Biochemist: The second-to-last residue of this target is a tryptophan, a broad greasy surface in a loop, with a lysine close by. The target is a bacterial TNase-like domain-containing protein, and the binder is a nanobody. Both chains are numbered sequentially.
Target sequence: MSYKYEYTNCKVKKIVDGDTIDIDIDLGFDCWLHNQRIRLAGIDTPESRTRNIDEKALGLAAKRRLKEVCKGTIKLVSHGRDKYGRILGTIFTPEGTDICFLLIEEGHAVEYHGGTKKIWA
Starting binder sequence: QVQLQESGGGLVQAGGSLRLSCAASGSISSFLVVGWYRQAPGKLRELVAAIFRGGSTYYADSVKGRFTISRDNAKNTVYLQMNSLKAEDTAVYYCNARELRSRRLPAYWGQGTQVTVSS

The predicted pose of the binder on its target:
């Protein structure tokens, strides 16, 4: 069982990609971690910065959808850091919607837990 | 293999409307996404609108508010309602769909339908 750390007051700063965001994390006691990069756990979205124009289009659509659902405050459940130093996390709307699951159900993302990524093109 | 057939293109005056249809030979409910791309002469292909498995939609900024994508799962057909057409909407419009397989997300393309908007 991995440790589970929850942060109910996170401010979205930037949507980097359909599966990557930057947030400020309220730690309580007037302490914040600023500009923390979050890799969304368990999902993969199409690359938005590829030369493949068809994959790029879908990547930009996923990024736009993530921006639409990540308005304002979100909840973060942290699963630690990946090998690149990003926080691996699941994010929720204030109403409790699992945004990672939403992206899969809507078809913007596919399930991914490491290993070989699916080919979007 | 899934085949996609577009219809509904043609010549229309600016300000007019057209409805494109994309009929699939198989069930469209299994696709992650069905979308419309367009390509004008000398331009790169661009995604115009898409409808995703969960029902969410995407529109390019240039068509937002004028175009509406929809689907009818019973008829295995996706529609693009194009209103308030402009000369710059002139292009060949292609239907595209993507499936989920264990390793790949294969794409299927229609043959395209010409839309020409005269001023």
């Amino acid at each position: 069982m991995s440790y589970k750390y929850e942060y109910t007051n996170c401010k979205v700063k930037k949507i980097v990609d359909g599966d990557t965001i930057d947030i400020d994390i309220d730690l309580g006691f007037d302490c914040w971690l600023h500009n923390q990069r979050i890799r969304l756990a368990g999902i993969d979205t199409p690359e938005s910065r590829t030369r493949n124009i068809d994959e790029k289009a879908l990547g930009l659509a996923a990024k736009r959808r993530l921006k639409e659902v990540c308005k304002g405050t979100i909840k973060l459940v942290s699963h630690g850091r990946d090998k690149y130093g990003r926080i691996l996390g699941t994010i929720f709307t204030p109403e409790g919607t699992d945004i990672c699951f939403l992206l899969i159900e809507e078809g913007h993302a596919v399930e991914y837990h490491g290993g070989t990524k699916k080919i979007w093109a | 293999q899934v085949q996609l057939q577009e219809s509904g293109g043609g010549l229309v005056q600016a300000g007019g409307s057209l409805r494109l249809s994309c009929a699939a030979s198989g069930s469209i409910s299994s696709f992650l996404v069905v979308g419309w791309y367009r390509q004008a002469p000398g331009k790169l292909r661009e995604l115009v609108a898409a409808i995703f498995r969960g029902g969410s939609t995407y529109y390019a900024d240039s068509v937002k508010g004028r175009f509406t994508i929809s689907r009818d799962n019973a008829k295995n057909t996706v529609y693009l309602q194009m209103n308030s057409l402009k000369a710059e909407d002139t292009a060949v419009y292609y239907c595209n769909a993507r499936e989920l397989r264990s390793r790949r997300l294969p794409a299927y393309w229609g043959q395209g339908t010409q839309v020409t908007v005269s001023s």
What does the binder do around that tryptophan, Trp120, and elsewhere?

Structural biologist: Binder Leu105, in CDR3, rests against target Trp120, and Arg98 hydrogen-bonds to its backbone. CDR2 covers a helix carrying target Leu58, Ala61 and Arg64, and reaches Glu106 and His108. Structures and binding effects here are all computed, never measured, so whether any design truly binds is unknown.

Biochemist: Take S56D with R98K. In CDR2, Ser56 hydrogen-bonds to target His108. In CDR3, Arg98 lies against target Leu58 and hydrogen-bonds to the backbone of Trp120. What does the double mutant do?

Structural biologist: It is expected to be a stronger binder, and it becomes the baseline. Asp56 keeps the His108 hydrogen bond and adds a salt bridge with target Arg64. Lys98 still covers Leu58 but loses the Trp120 bond. The new charge pair probably helps, though the two substitutions are not separated.

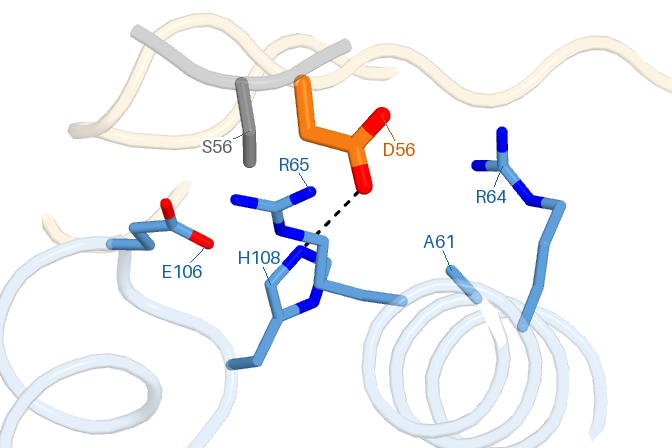
Close-up of S56D, with the old side chain in gray, the new one in orange and target residues Arg64, Glu106 and His108 among those in blue. Throughout, dashed lines are the polar contacts of just the one model drawn; the discussion ignores those that don't recur across predictions.

Biochemist: Next, G54A with R103A. Gly54, in CDR2, pairs backbone to backbone with target Glu106. Arg103, in CDR3, uses its backbone to hydrogen-bond to target Lys118.

Structural biologist: Predicted affinity falls sharply, and the baseline stays. The model finds no placement it can trust, so there are no new contacts to read. Added bulk at Gly54 may be the trouble, but this pair cannot show which substitution matters.

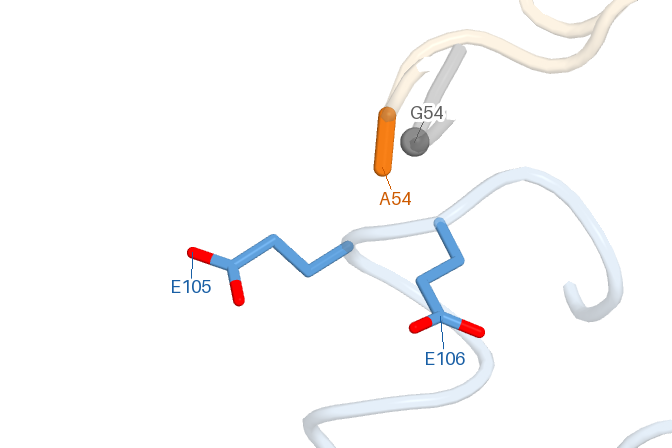
Close-up of G54A beside target residues Glu105 and Glu106.

Biochemist: And G54S, L100R and R103K together? Leu100, in CDR3, lies against target Lys118; Gly54 and Arg103 have the backbone contacts just described.

Structural biologist: This mutant is predicted to be much weaker than the baseline, which is kept. Again the pose is unreliable. Arg100 would bring positive charge toward Lys118, a plausible problem, but any of the three could be responsible.

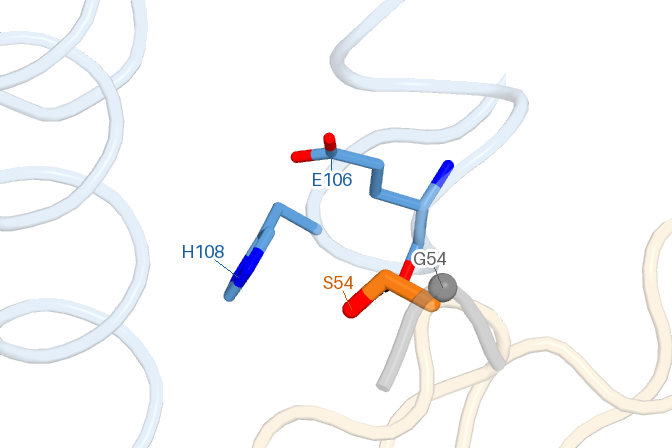
Close-up of G54S, with target residues Glu106 and His108.

Biochemist: Consider G54R with K98R. The first replaces the glycine that pairs with Glu106; the second returns position 98, which covers Leu58, to its starting arginine.

Structural biologist: The combination is expected to hurt badly, so the baseline is unchanged. No dependable pose emerges. Since the starting design carries Arg98 and still has a modelled interface, the large side chain at 54 is the likelier suspect, though not a proven one.

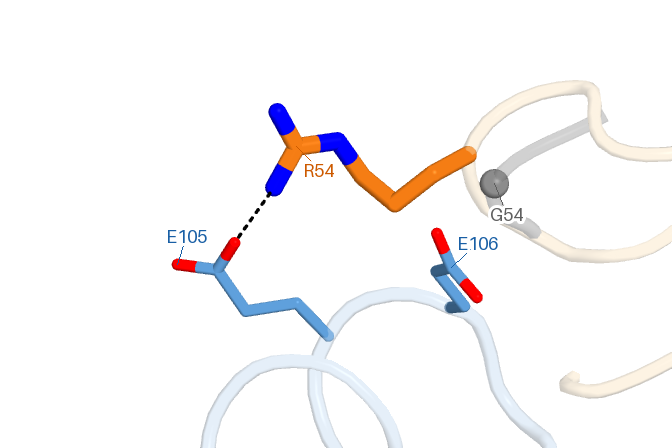
Close-up of G54R, with target residues Glu105 and Glu106.

Biochemist: What about R103G alone? It removes the whole side chain from a CDR3 residue whose backbone bonds to Lys118.

Structural biologist: Predicted binding is about level with the baseline, which is retained. Gly103 makes the same backbone hydrogen bond to Lys118, suggesting that the arginine side chain contributes little.

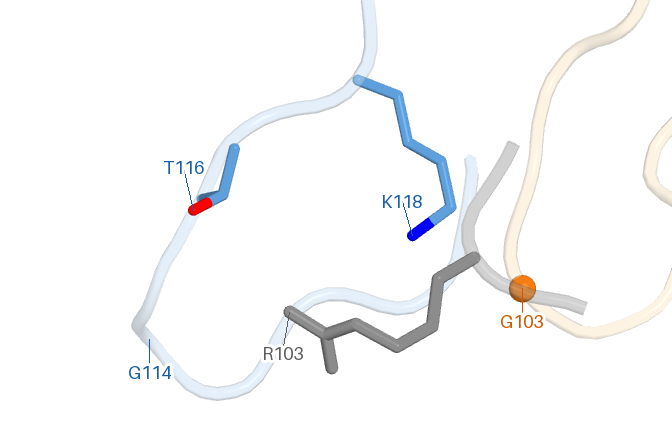
Close-up of R103G, with target residues Gly114, Thr116 and Lys118.

Biochemist: Now G54A by itself, adding a single methyl group where Gly54 pairs with Glu106.

Structural biologist: It is predicted to be very harmful, and the baseline stands. Ala54 touches Glu106, but the backbone pairing is gone. Asp56 also loses its salt bridge with Arg64 and lies near Glu106, which has the same charge. With only one substitution made, the inference is direct: there seems to be no room for even a methyl group here.

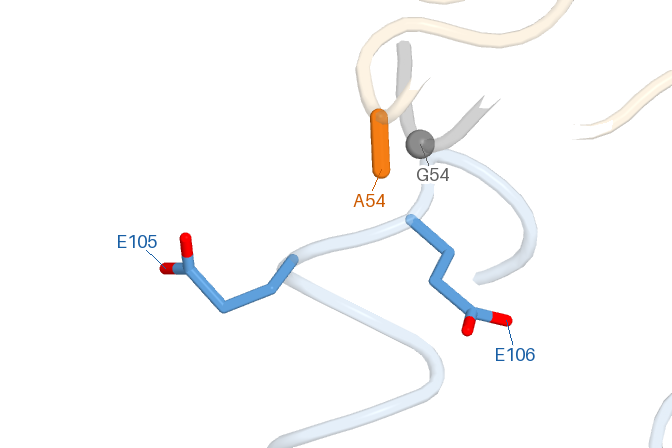
Close-up of G54A on its own, with target residues Glu105 and Glu106.

Biochemist: Try F52N with L105F. Phe52, in CDR2, covers target Leu58, Ala61 and His108, while Leu105 covers Trp120.

Structural biologist: Predicted affinity drops steeply, and the baseline is kept. The model does not settle on a pose. Polar Asn52 is probably a poor substitute for a greasy ring, but L105F is also present, so the blame is shared.

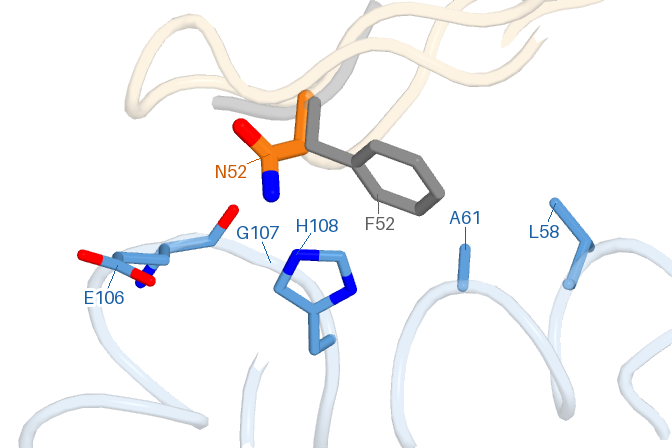
Close-up of F52N, laid onto the earlier design's pose, with target residues Leu58, Ala61 and His108 among those drawn.

Biochemist: Then F52T alone, at the same contact with Leu58, Ala61 and His108?

Structural biologist: It is expected to be a far weaker binder than the baseline, which remains. There is no reliable pose, but the result belongs to this position alone. Threonine is smaller and more polar than phenylalanine, and likely leaves the greasy patch poorly covered.

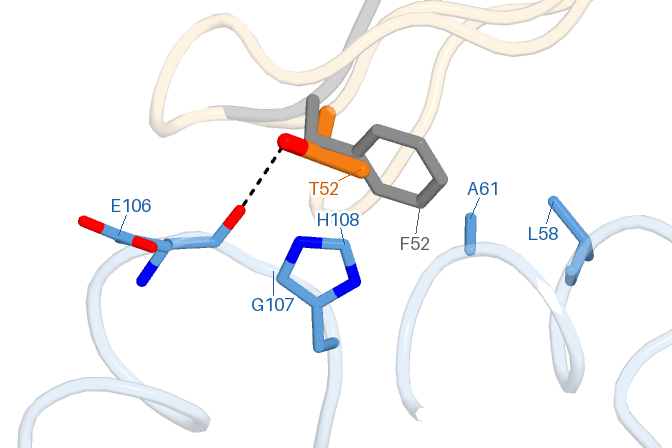
Close-up of F52T, with target residues Leu58, Ala61 and His108 among those drawn.

Biochemist: F52L keeps position 52 greasy. It comes with T57Y and L105V. Thr57, in CDR2, hydrogen-bonds through its backbone to Arg64, and Leu105 touches Trp120.

Structural biologist: Predicted binding is greatly reduced, so the baseline holds. No pose can be trusted. Leu52 lacks the aromatic ring, which may matter, but the other two substitutions could contribute.

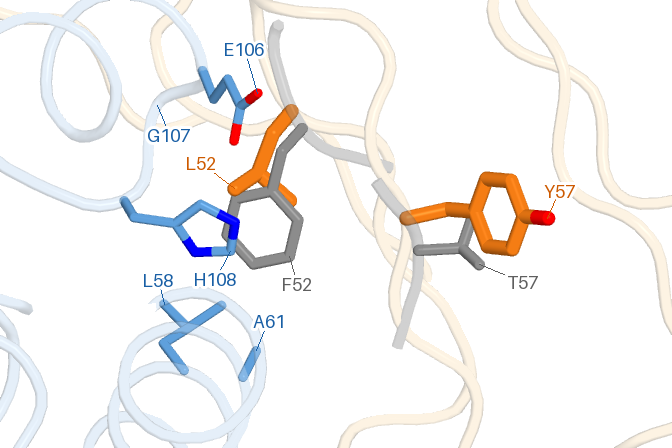
Close-up of F52L and T57Y, with target residues Leu58, Ala61 and His108 among those drawn.

Biochemist: S102D puts an acid in CDR3, where Ser102 only grazes Lys118.

Structural biologist: The substitution is predicted to be harmless but no gain, so the baseline does not move. Asp102 also only grazes Lys118, with no salt bridge formed. The position appears too peripheral for its charge to count.

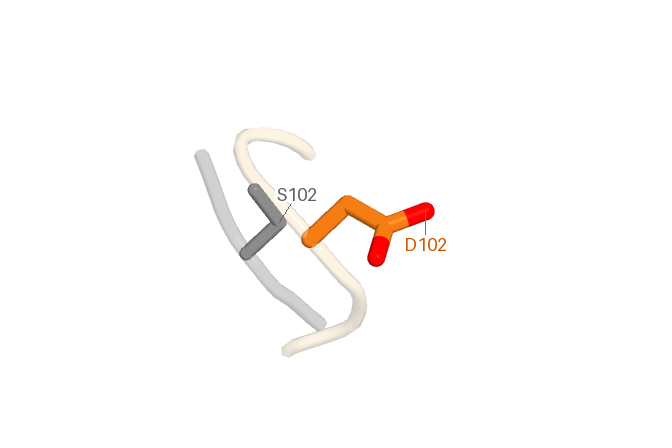
Close-up of S102D, where no target residue is close enough to be drawn.

Biochemist: Y58N and L105R change both sides of the site. Tyr58, in CDR2, lies against target Ala57, and Leu105 against Trp120.

Structural biologist: The mutant is expected to be a weaker binder, and the baseline stays. Asn58 touches Ala61 and hydrogen-bonds to Arg64, but Arg105 has no steady contact, and the salt bridge between Asp56 and Arg64 is lost. Charged Arg105 probably suits Trp120 less well than leucine, though the effects are not separated.

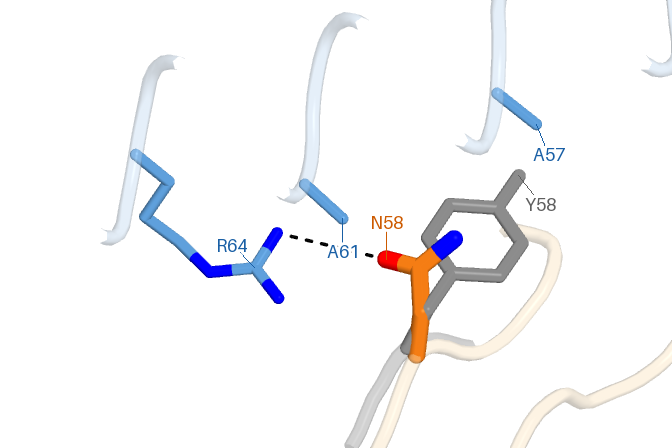
Close-up of Y58N, with target residues Ala57, Ala61 and Arg64.

Biochemist: D56P tests the acid directly. Asp56 forms a salt bridge with Arg64 and hydrogen-bonds to His108.

Structural biologist: It is predicted to be severely harmful, leaving the baseline in place. The pose is not dependable. Proline's side chain has no charge or polar group, so it can replace neither interaction, which probably explains much of the loss.

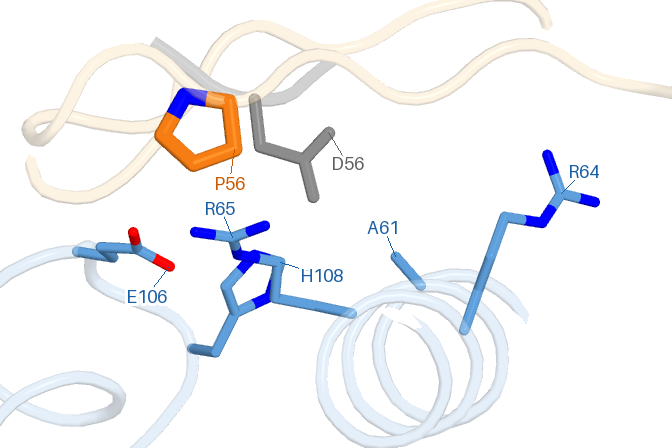
Close-up of D56P, with target residues Arg64, Glu106 and His108 among those drawn.

Biochemist: V34T, S102N and P106L come together. Val34 is in CDR1 and Pro106 in CDR3, neither with a steady target contact; Ser102 only grazes Lys118.

Structural biologist: Predicted binding is improved, and this triple mutant becomes the baseline. None of the three new residues steadily touches the target, and Leu100 even loses its contact with Lys118. The contacts do not explain the gain, and it cannot be assigned to one substitution.

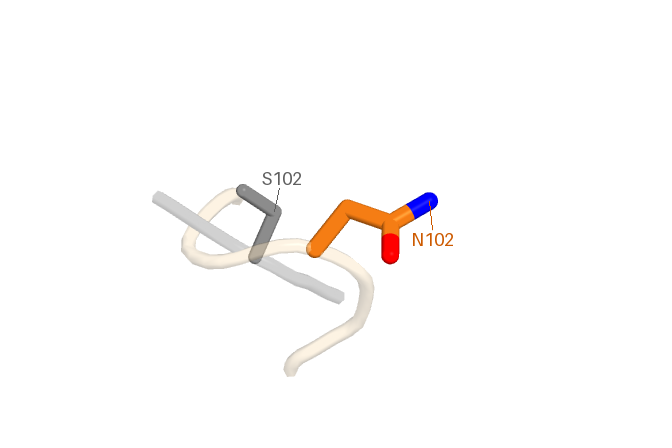
Close-up of S102N, where no target residue is close enough to be drawn.

Biochemist: On that background, F52I, L100F and L105E. Phe52 covers its usual patch, Leu100 lies against target Val110, and Leu105 touches Lys118 and Trp120.

Structural biologist: A large loss is predicted, and the baseline is kept. The model gives no firm pose. Ile52 is greasy but not aromatic, one possible weakness; the result does not single out any of the three.

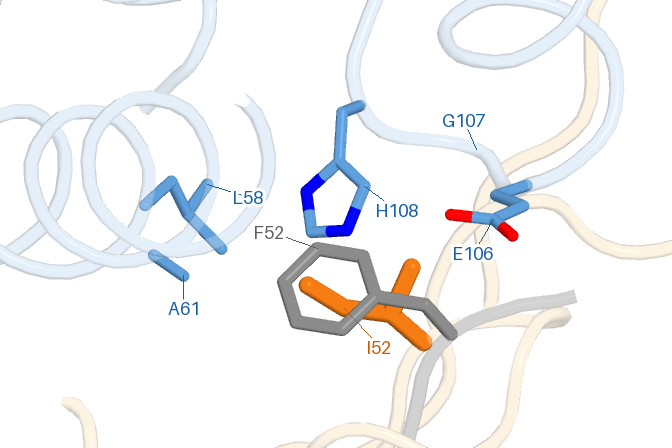
Close-up of F52I, with target residues Leu58, Ala61 and His108 among those drawn.

Biochemist: Next come L32D, T57Q and Y58V. Leu32, in CDR1, lies against target Gly107; Thr57 bonds to Arg64 through its backbone; Tyr58 covers Ala57 and Ala61.

Structural biologist: Together they are expected to hurt, so the baseline remains. The binder shifts: Asp32 just reaches Ala57 and Ala61, Gln57 has no steady contact, and Val58 only brushes Ile53. Framework Arg45 also loses its salt bridge with target Asp54. Charged Asp32 may fit poorly beside the alanines, but no single cause is isolated.

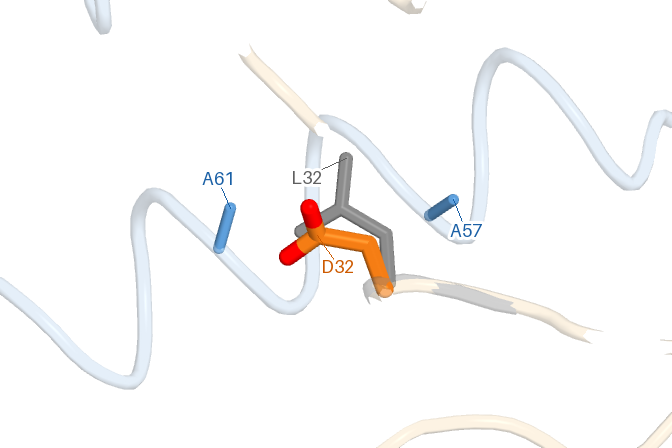
Close-up of L32D, with the old binder laid onto the new pose and target residues Ala57 and Ala61 drawn.

Biochemist: F52Y keeps the ring. It is joined by L32Q, at the Gly107 contact, and T57N, at the backbone bond to Arg64.

Structural biologist: Predicted affinity falls heavily, and the baseline is unchanged. Gln32 gains hydrogen bonds to the backbone of Gly107 and Ala109, but Tyr52 touches Gly107 and His108 while losing Leu58 and Ala61. Asn57 has no steady contact. Tyrosine's added polar group may suit the greasy patch less well, though the substitutions remain entangled.

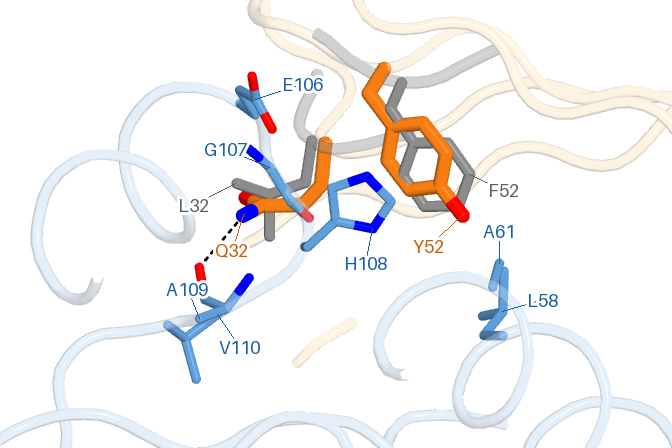
Close-up of F52Y and L32Q, with target residues Leu58, Ala61, Gly107 and His108 among those drawn.

Biochemist: F52L returns with G54L and Y58F. These positions cover the Leu58 patch, pair with Glu106, and cover Ala57 and Ala61.

Structural biologist: The mutant is predicted to be far weaker, and the baseline stays. No convincing pose appears. Leu54 is much bulkier than glycine, a likely obstacle, but its share cannot be measured here.

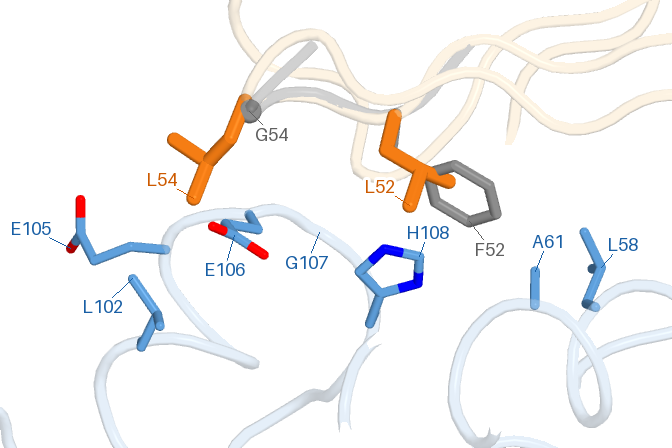
Close-up of F52L and G54L, laid onto the earlier design's pose, with target residues Leu58, Glu106 and His108 among those drawn.

Biochemist: L100F now stands alone, replacing the CDR3 leucine that touches Val110.

Structural biologist: It is expected to help, and it joins the baseline. Phe100 reaches both Val110 and Lys118. Leu47 gains a backbone hydrogen bond to Asp54, while Arg45 loses its salt bridge there. The larger aromatic surface probably provides the benefit.

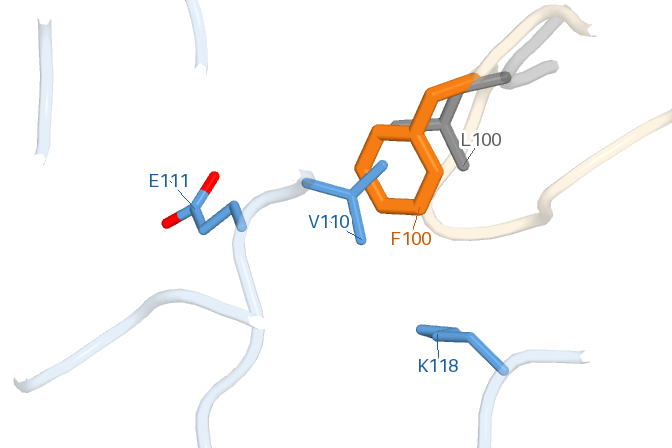
Close-up of L100F, with target residues Val110, Glu111 and Lys118.

Biochemist: Last, V33L, D56N and Y58R. Val33, in CDR1, just reaches Leu58; Asp56 pairs with Arg64 and His108; Tyr58 covers Ala57.

Structural biologist: Predicted binding is much reduced, so the baseline stands. The pose is unreliable. Asn56 has no charge to pair with Arg64, a likely cost, but the other two substitutions may add to it.

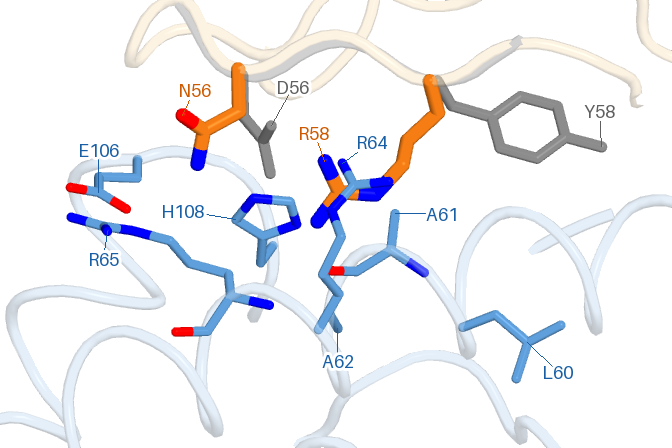
Close-up of Y58R and D56N, laid onto the earlier design's pose, with target residues Arg64, Glu106 and His108 among those drawn.

Biochemist: Which design finishes best, and what does it carry?

Structural biologist: The L100F mutant, which also carries S56D, R98K, V34T, S102N and P106L. It is predicted to be a far stronger binder than the starting design.
Final binder sequence: QVQLQESGGGLVQAGGSLRLSCAASGSISSFLVTGWYRQAPGKLRELVAAIFRGGDTYYADSVKGRFTISRDNAKNTVYLQMNSLKAEDTAVYYCNAKEFRNRRLLAYWGQGTQVTVSS

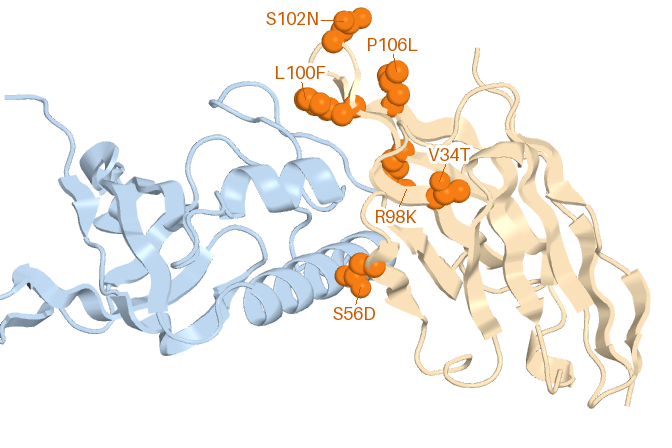
The whole final complex, with the target in pale blue, the binder in pale orange and the side chains that differ from the start as orange spheres.

Biochemist: So what does this target want from a binder?

Structural biologist: The predictions favor phenylalanine at 52, over Leu58, Ala61 and His108. Threonine alone is very harmful there, and mutants with Asn, Leu, Ile or Tyr also fail, though always in company. They favor glycine at 54, beside Glu106: alanine alone is enough to spoil the modelled binding, and no mutant with a larger side chain there does well. At 56 they favor an acid facing Arg64 and His108; proline alone is damaging.

In CDR3, a large aromatic at 100 suits Val110 and Lys118. Leucine at 105 looks sensible against Trp120, but its replacements are never tested alone. The same doubt covers Leu32, Thr57 and Tyr58, which are best left as they are without stronger evidence. Position 103 needs its backbone more than its side chain, since glycine is harmless there, and 102 tolerates aspartate. The gain from V34T, S102N and P106L is worth keeping as a set, with its cause left open.

Above all, avoid bulk at 54, loss of the ring at 52 and loss of the acid at 56.